Engineer: The target is an alpha fucosidase A-like C-terminal domain-containing protein from Actinomycetes, possibly one domain of it: MGGPAAALEMILYSRPGVIELLPALPRAWAAKGSVRGIGARGGFEVDLSWRDGKAYAATVRSVGGTATELRAGDFRKRLTLKAGQTVTVRIP
The starting binder is a 65-residue minibinder: DLLPEIQIFGRYLMRLIFREKNSGKVYIVDIDFRNERVKFHGEIPKKHRREIVRFLREQFGLEVN

Predicted starting complex, target first:
Amino acid sequence: MGGPAAALEMILYSRPGVIELLPALPRAWAAKGSVRGIGARGGFEVDLSWRDGKAYAATVRSVGGTATELRAGDFRKRLTLKAGQTVTVRIP
Amino acid sequence: DLLPEIQIFGRYLMRLIFREKNSGKVYIVDIDFRNERVKFHGEIPKKHRREIVRFLREQFGLEVN
């Protein structure tokens, strides 16, 4: 496992219209962790927290984007944001 | 053994918090990937430092003396 780009790809994947949390979280990091201020494609900035391999909370901030689908495992939620808006999502 | 918690700030900064199971003592390591710097906070017993250095190599490809 090398470099910050590889680590970030295990924690967050994005493309226009999609933000996926923890797509490839390694077992060694699974107990507890967080990220703050990570950029996501489509014009968003994301904070997220995890415990025992599962994301339990995320904050999505628009830095120009207006729509995306937040995904975590089987959880999916479409978000519509005004520019500059922040939304906090609890993930079951 | 040491149980890691990982905190990432933006693209380049990571804080690792290692908790020793028996004592509850905590050892903090900060990584700046942009400048390739690793900072060990406080004094860390030699055994635990070796364990942390191995973790950094195995998980992040970082070589630290």
């Amino acid at each position: 496992m090398g470099g910050p780009a590889a680590a970030l790809e295990m924690i967050l994947y994005s493309r226009p219209g999609v933000i996926e949390l923890l797509p490839a979280l390694p077992r060694a990091w699974a107990a507890k962790g967080s990220v703050r201020g990570i950029g996501a494609r489509g014009g968003f900035e994301v904070d997220l927290s995890w415990r025992d391999g599962k994301a339990y909370a995320a904050t999505v901030r628009s830095v120009g984007g207006t729509a995306t689908e937040l995904r975590a495992g089987d959880f999916r939620k479409r978000l519509t944001l005004k520019a500059g808006q922040t939304v906090t999502v609890r993930i079951p | 053994d040491l149980l890691p918690e990982i905190q990432i700030f933006g693209r380049y900064l990571m804080r690792l918090i290692f908790r020793e199971k028996n004592s509850g003592k905590v050892y903090i390591v900060d990584i700046d990937f942009r400048n390739e710097r690793v900072k060990f906070h406080g004094e860390i017993p030699k055994k635990h430092r070796r364990e942390i250095v191995r973790f950094l190599r195995e998980q992040f490809g970082l070589e630290v003396n």
What does the site look like?

Analyst: The target offers an exposed strand, K32 to G39, beside a greasy patch that includes P4, A7, L8 and W29. The binder lays its first strand along that target strand: the backbones of I6, I8 and G10 hydrogen-bond to K32, S34 and R36. Binder E5 forms a salt bridge with K32, I6 covers W29, and I8 meets L8 and V35. R11 lies against L8 and F33 against P4. From the binder's helix, Q59 hydrogen-bonds to W29 and F60 rests on it. All structures and outcomes here are computed, not measured. A change is carried forward only if it scores above the running best.

Engineer: Trial 1 is Q7Y, in the middle of the binder's first strand. What happens?

Analyst: It scores level with the running best, so Q7 stays. Q7 only grazes the target's S34, while Y7 lies over G33. Elsewhere, E5 loses its salt bridge with K32 and R11 loses L8. The new aromatic contact may simply be offset by those losses.

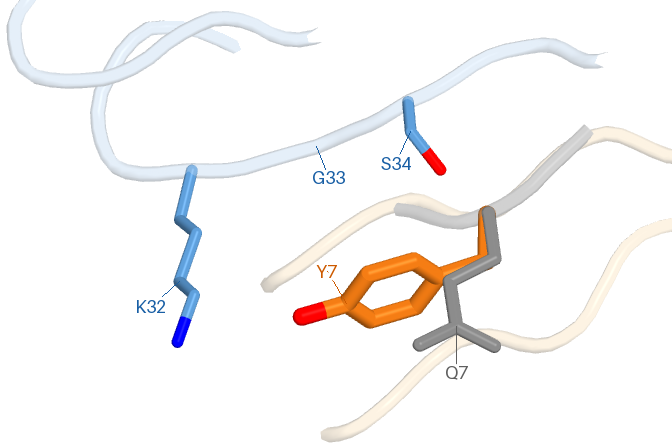
Q7Y close-up near the target's K32, G33 and S34, with the old side chain gray, the new one orange and target residues blue. Here and below, any dashes link polar atoms that lie close in one sampled model; the text follows the consensus of the predictions, so the two can differ.

Engineer: Trial 2 combines I6L, R11Y and Q59H: one strand position, one loop position and one helix position.

Analyst: This scores far below the running best. Before the change, I6 covers W29, R11 touches L8 and Q59 hydrogen-bonds to W29. Afterwards the model can't place the binder reliably, so no new contacts can be read. Three changes came together, and the trial can't say which one does the harm.

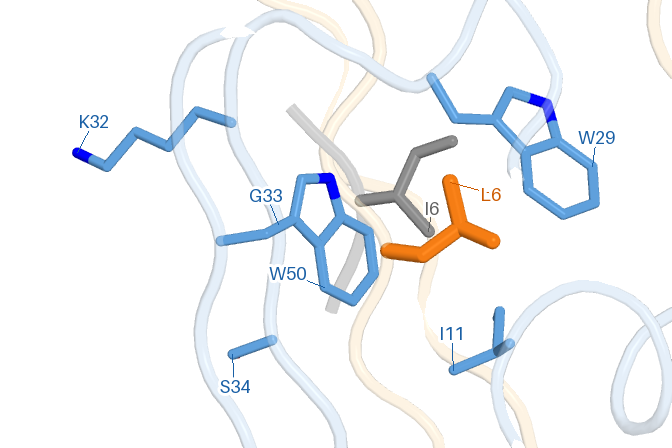
I6L close-up, with the target's I11, W29, K32, G33, S34 and W50.

Engineer: Trial 3 is I6L/I8V/Q59F. Does it fare differently?

Analyst: It is strongly disfavored by the calculation, though this time there is a pose to read, and it has shifted. The backbone of L6 now pairs with S34 and R36 instead of K32 and S34, and V8 keeps only its bond to R36. F59 gains greasy contacts with A7, M10, P26 and W29, but E5 loses K32 altogether and G10 loses its bond to R36. The extra greasy contact probably doesn't repay the disrupted strand pairing and lost salt bridge.

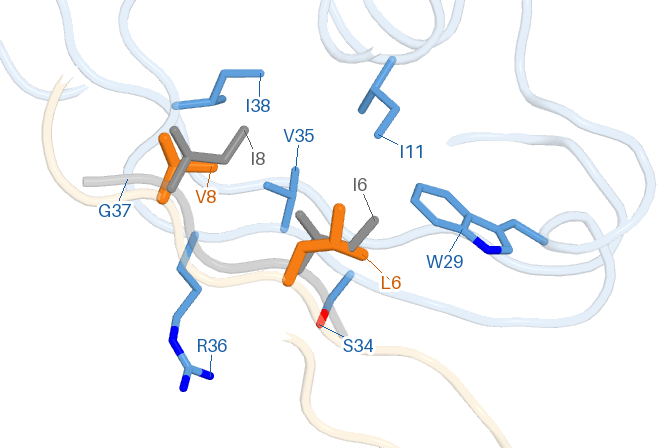
I6L and I8V close-up, with the old binder laid onto the new pose, near the target's W29, S34, V35, R36 and I38.

Engineer: Trial 4 is F33L, in a binder loop beside the target's P4.

Analyst: It scores above the running best and replaces it. L33 still touches P4, as F33 did. Around it, R11 now reaches I38 and its side chain hydrogen-bonds to the backbone of G39, while the binder's I31 joins the contact with P4. A smaller greasy side chain may let its neighbors settle closer.

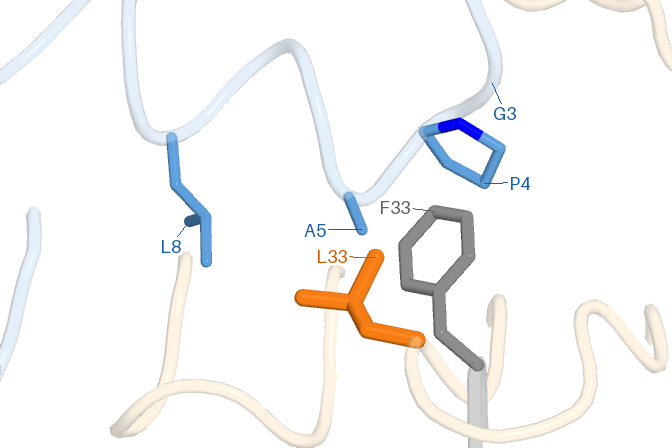
F33L close-up, with the target's G3, P4, A5 and L8.

Engineer: Trial 5 is I6Q, made alone on that new running best.

Analyst: The score falls far below. I6 covers W29 while its backbone bonds to K32 and S34; with Q6, the model finds no dependable arrangement. The likely reason is polarity: an amide is a poor replacement for a greasy side chain against tryptophan.

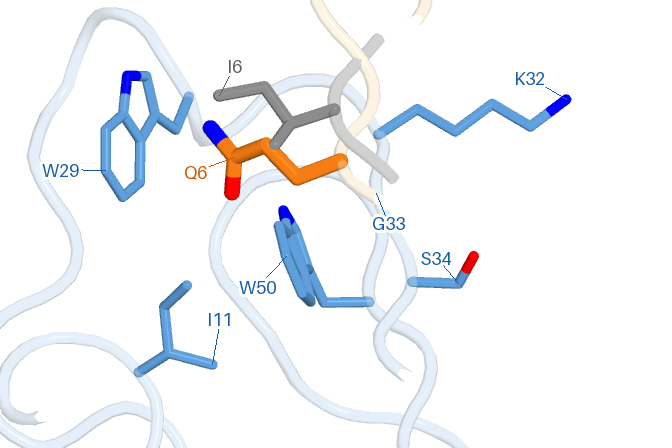
I6Q close-up, with the target's I11, W29, K32, G33, S34 and W50.

Engineer: Trial 6 is F60E, on the binder's helix.

Analyst: F60E scores far below the running best. F60 lies against P4 and W29, whereas E60 comes only marginally near M1. The hydrogen bond between Q59 and W29 also goes. I6 does pick up W50, and M14 picks up W29, without rescuing the score. A charged side chain probably can't replace an aromatic one on this greasy patch.

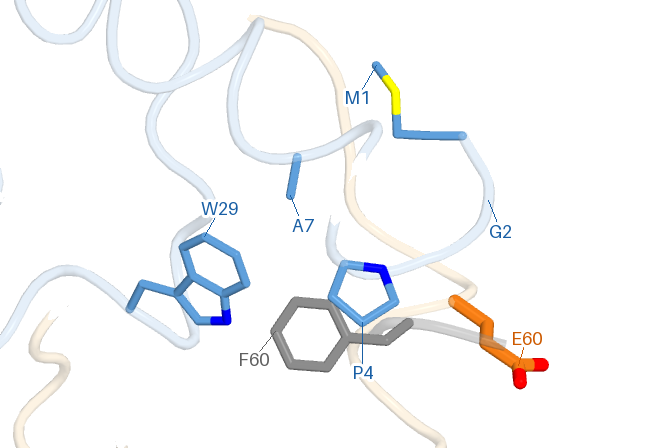
F60E close-up, with the target's M1, G2, P4, A7 and W29.

Engineer: Trial 7 is Q7N/I8H/F55V, two strand positions and one on the helix.

Analyst: The calculation disfavors it by a wide margin. I8 has the most to lose, since it sits against L8 and V35; Q7 and F55 make only slight contact. No reliable pose remains. Polar histidine may suit I8's greasy surroundings badly, but the trial doesn't separate the three changes.

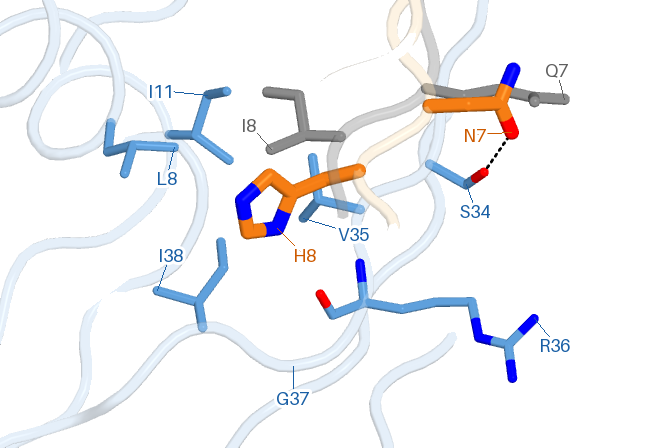
Q7N and I8H close-up, with the target's L8, I11, S34, V35, R36, G37 and I38.

Engineer: Trial 8 is F9V alone, on the first strand.

Analyst: It scores far below, and the modelled pose is lost. F9 makes only light contact with the target's R36, so the contacts don't explain so large a drop.

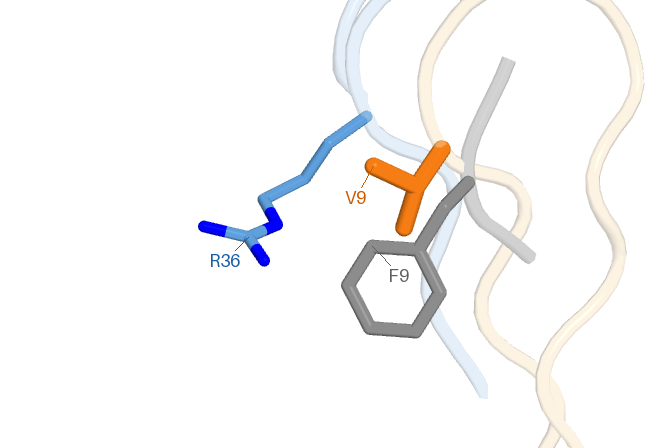
F9V close-up, with the target's R36.

Engineer: Trial 9 is I6Y/Q7Y/L62S. L62 is in a loop near the end of the binder.

Analyst: Far below the running best again. I6 covers W29 and L62 touches P4, while Q7 is nearly idle; the variant yields no pose worth interpreting. Q7Y alone left the score level in the starting design, so suspicion leans toward I6Y or L62S, though the background has since changed.

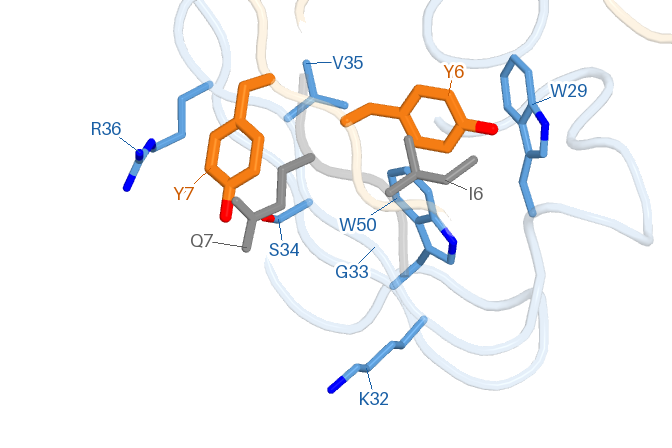
I6Y and Q7Y close-up, with the target's W29, K32, G33, S34, V35, R36 and W50.

Engineer: Trial 10 is D1N/I6L/N22S.

Analyst: It scores above the running best, and all three changes are carried forward. L6 keeps W29 and both backbone partners, K32 and S34, and adds W50. M14 gains P4. Positions 1 and 22 have no steady target contact before or after. The added W50 contact makes L6 a plausible contributor, but nothing isolates it.

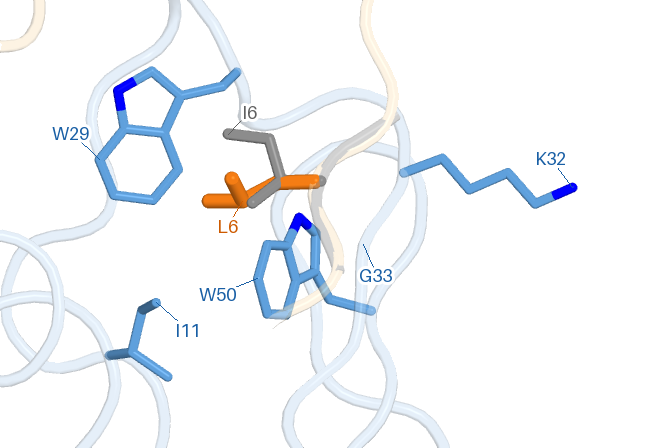
I6L close-up, with the target's I11, W29, K32, G33 and W50.

Engineer: Trial 11 is F60V, so the helix position stays greasy but shrinks.

Analyst: It scores far below. F60 spans P4, A7 and W29. V60 keeps only P4, although its backbone gains a hydrogen bond with G3, and Q59 loses its bond to W29. Valine is probably too small to cover the same surface.

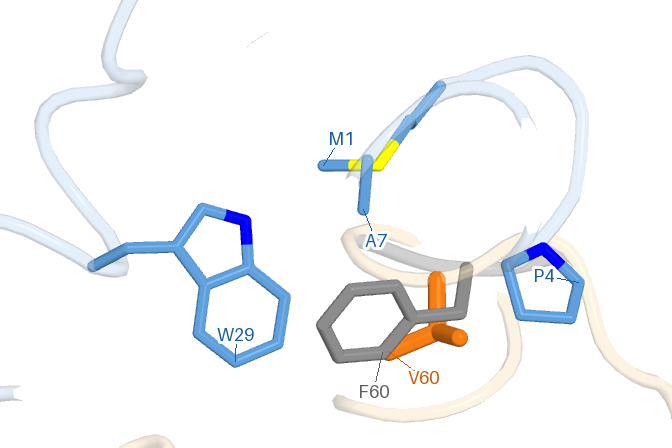
F60V close-up, with the target's M1, P4, A7 and W29.

Engineer: Trial 12 is L6Q/E36M/L62I, which puts glutamine at position 6 again.

Analyst: Strongly disfavored. L6 covers W29 and W50, while E36, on the fourth strand, and L62 both touch P4. The model offers no confident replacement contacts. Q6 is a reasonable suspect, since I6Q failed alone, but E36M and L62I remain untested separately.

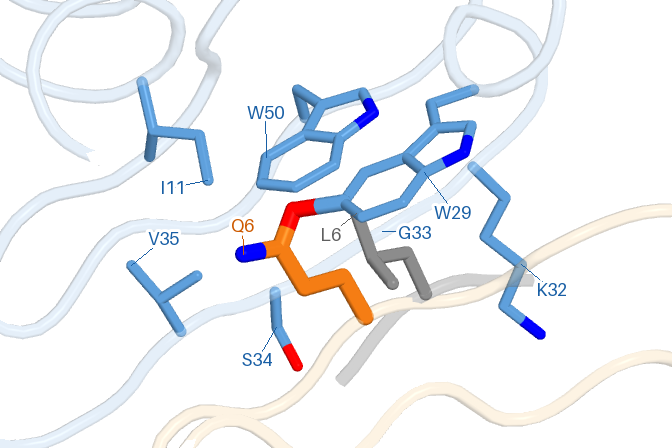
L6Q close-up, with the target's I11, W29, K32, G33, S34, V35 and W50.

Engineer: Trial 13 is E5F/Q59M/L62M.

Analyst: This lands far below the running best, without a settled pose. E5 holds a salt bridge with K32, Q59 touches A28 and hydrogen-bonds to W29, and L62 meets P4. Phenylalanine has no charge to offer K32, which may matter, but the three effects can't be separated.

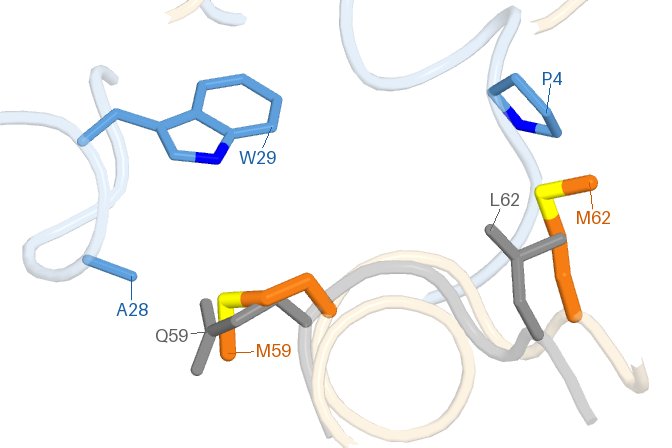
Q59M and L62M close-up, with the target's P4, A28 and W29.

Engineer: Trial 14 is E5W/F55Y/L62V.

Analyst: Another large drop. E5W again removes the charge that pairs with K32; F55 sits on A28 and W29, and L62 on P4. The variant's placement is too uncertain to read, and the loss can't be assigned to one change.

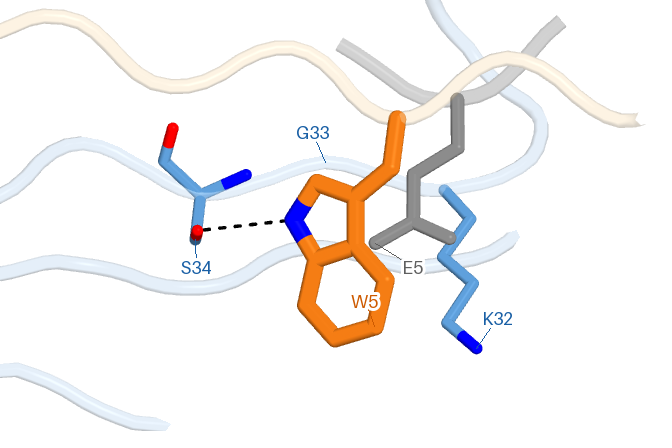
E5W close-up, with the target's K32, G33 and S34.

Engineer: Trial 15 is E5I/L6N/L62W.

Analyst: The calculation puts it far below. The salt bridge to K32, the cover over W29 and W50, and the touch on P4 are all altered at once, and no trustworthy pose survives. Polar asparagine is probably a poor fit between two tryptophans, but it isn't tested alone.

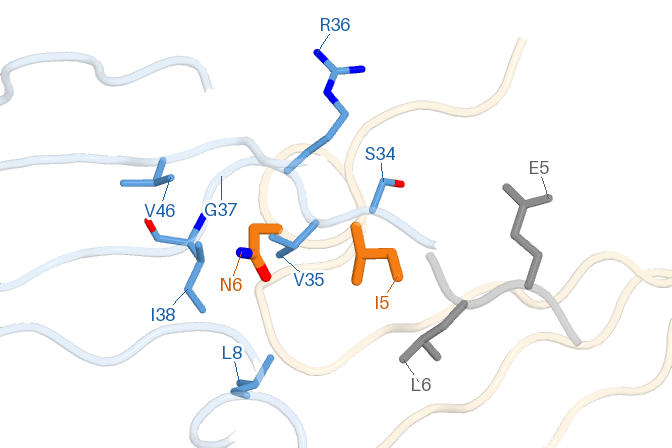
E5I and L6N close-up, with the variant laid onto the earlier design's pose, near the target's L8, S34, V35, R36, G37, I38 and V46.

Engineer: Trial 16 is Q59F alone.

Analyst: It scores far below the running best. Q59 touches A28 and W29 and also hydrogen-bonds to W29; F59 leaves the model without a confident pose. Phenylalanine's side chain can't make a hydrogen bond, which may be the cost.

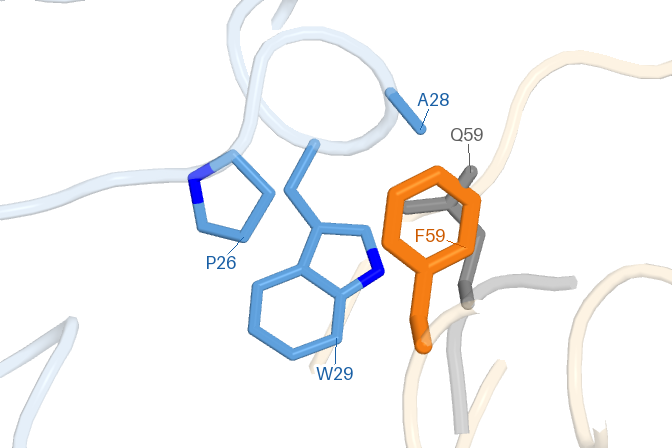
Q59F close-up, with the target's P26, A28 and W29.

Engineer: Trial 17 is Q7E/F9L/F60Y.

Analyst: Heavily disfavored, again with no clear pose. Q7 does little, F9 rests on R36, and F60 covers P4, A7 and W29. Tyrosine keeps the ring at position 60, so lost aromaticity isn't the explanation there. The contacts don't reveal which change is responsible.

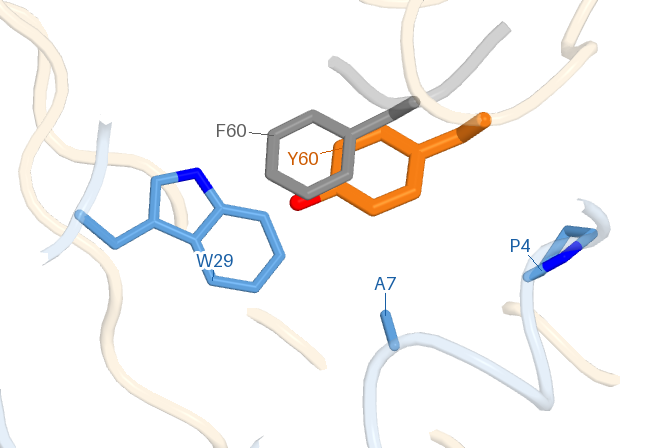
F60Y close-up, with the target's P4, A7 and W29.

Engineer: Trial 18 is E5D/G10F/R11L, at the end of the strand and into the loop.

Analyst: The score drops far below. E5 pairs with K32, the backbone of G10 bonds to R36, and the side chain of R11 bonds to the backbone of G39 while touching L8 and I38. The new pose is unreliable. Leucine can't replace arginine's hydrogen bond, a possible part of the loss.

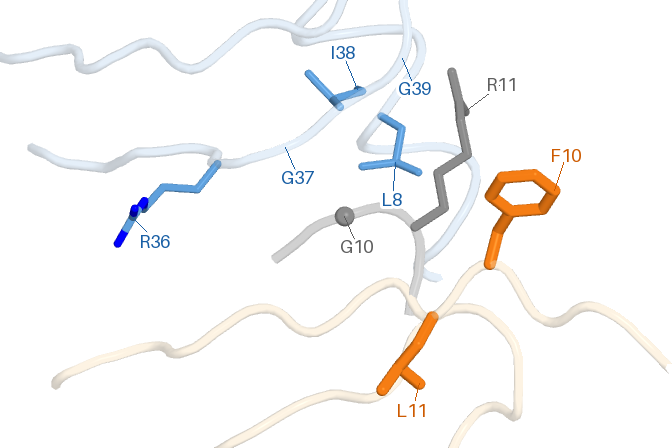
G10F and R11L close-up, with the variant laid onto the earlier design's pose, near the target's L8, R36, G37, I38 and G39.

Engineer: Trial 19 is Q7N/L33K/Q59K.

Analyst: It too scores far below, with no pose to rely on. L33 touches P4, and Q59 serves A28 and W29. A charged lysine is probably unwelcome beside P4, but the changes aren't separated.

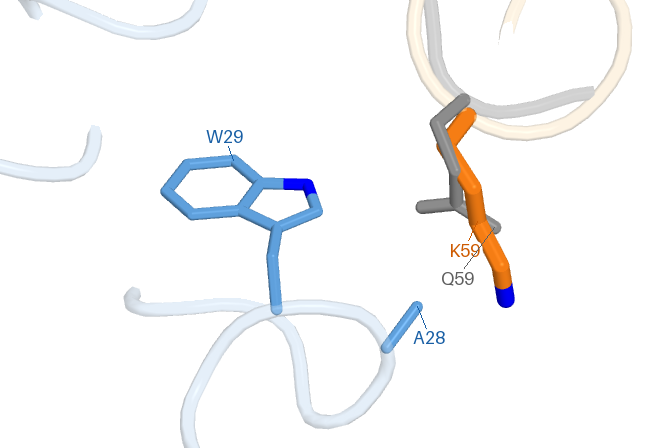
Q59K close-up, with the variant laid onto the earlier design's pose, near the target's A28 and W29.

Engineer: Which design finishes best?

Analyst: The one from trial 10, carrying F33L, D1N, I6L and N22S. It scores far above the start, with a confident predicted interface: NLLPELQIFGRYLMRLIFREKSSGKVYIVDIDLRNERVKFHGEIPKKHRREIVRFLREQFGLEVN

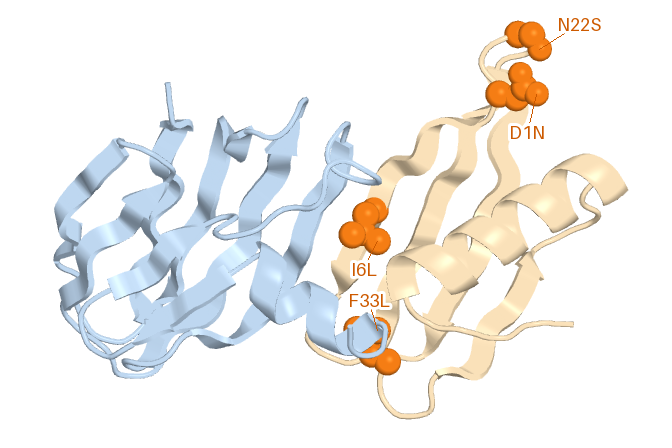
The whole final complex, with the target pale blue, the binder pale orange and the side chains that differ from the start as orange spheres.

Engineer: So what does this target want from a binder?

Analyst: The predictions favor a first strand that pairs with the target's K32, S34 and R36 through the backbones of positions 6, 8 and 10. Position 6 wants a greasy side chain over W29; leucine, which also reaches W50, is in the best design, while glutamine fails alone. Position 60 wants a large aromatic: glutamate and valine each fail alone, and tyrosine fails only in company. Position 59 favors glutamine, which both touches and hydrogen-bonds to W29; phenylalanine fails alone. Leucine at 33 suits P4 better than phenylalanine does. F9 is worth keeping, though its target contact doesn't explain why.

Other advice is less certain. E5 faces K32 with the opposite charge, R11 reaches G39, and I8 and L62 fill greasy contacts, but their replacements were tried only in groups. Position 7 tolerates tyrosine without gain. Above all, avoid putting charge or small side chains where F60 covers P4, A7 and W29, or polar ones where position 6 meets W29.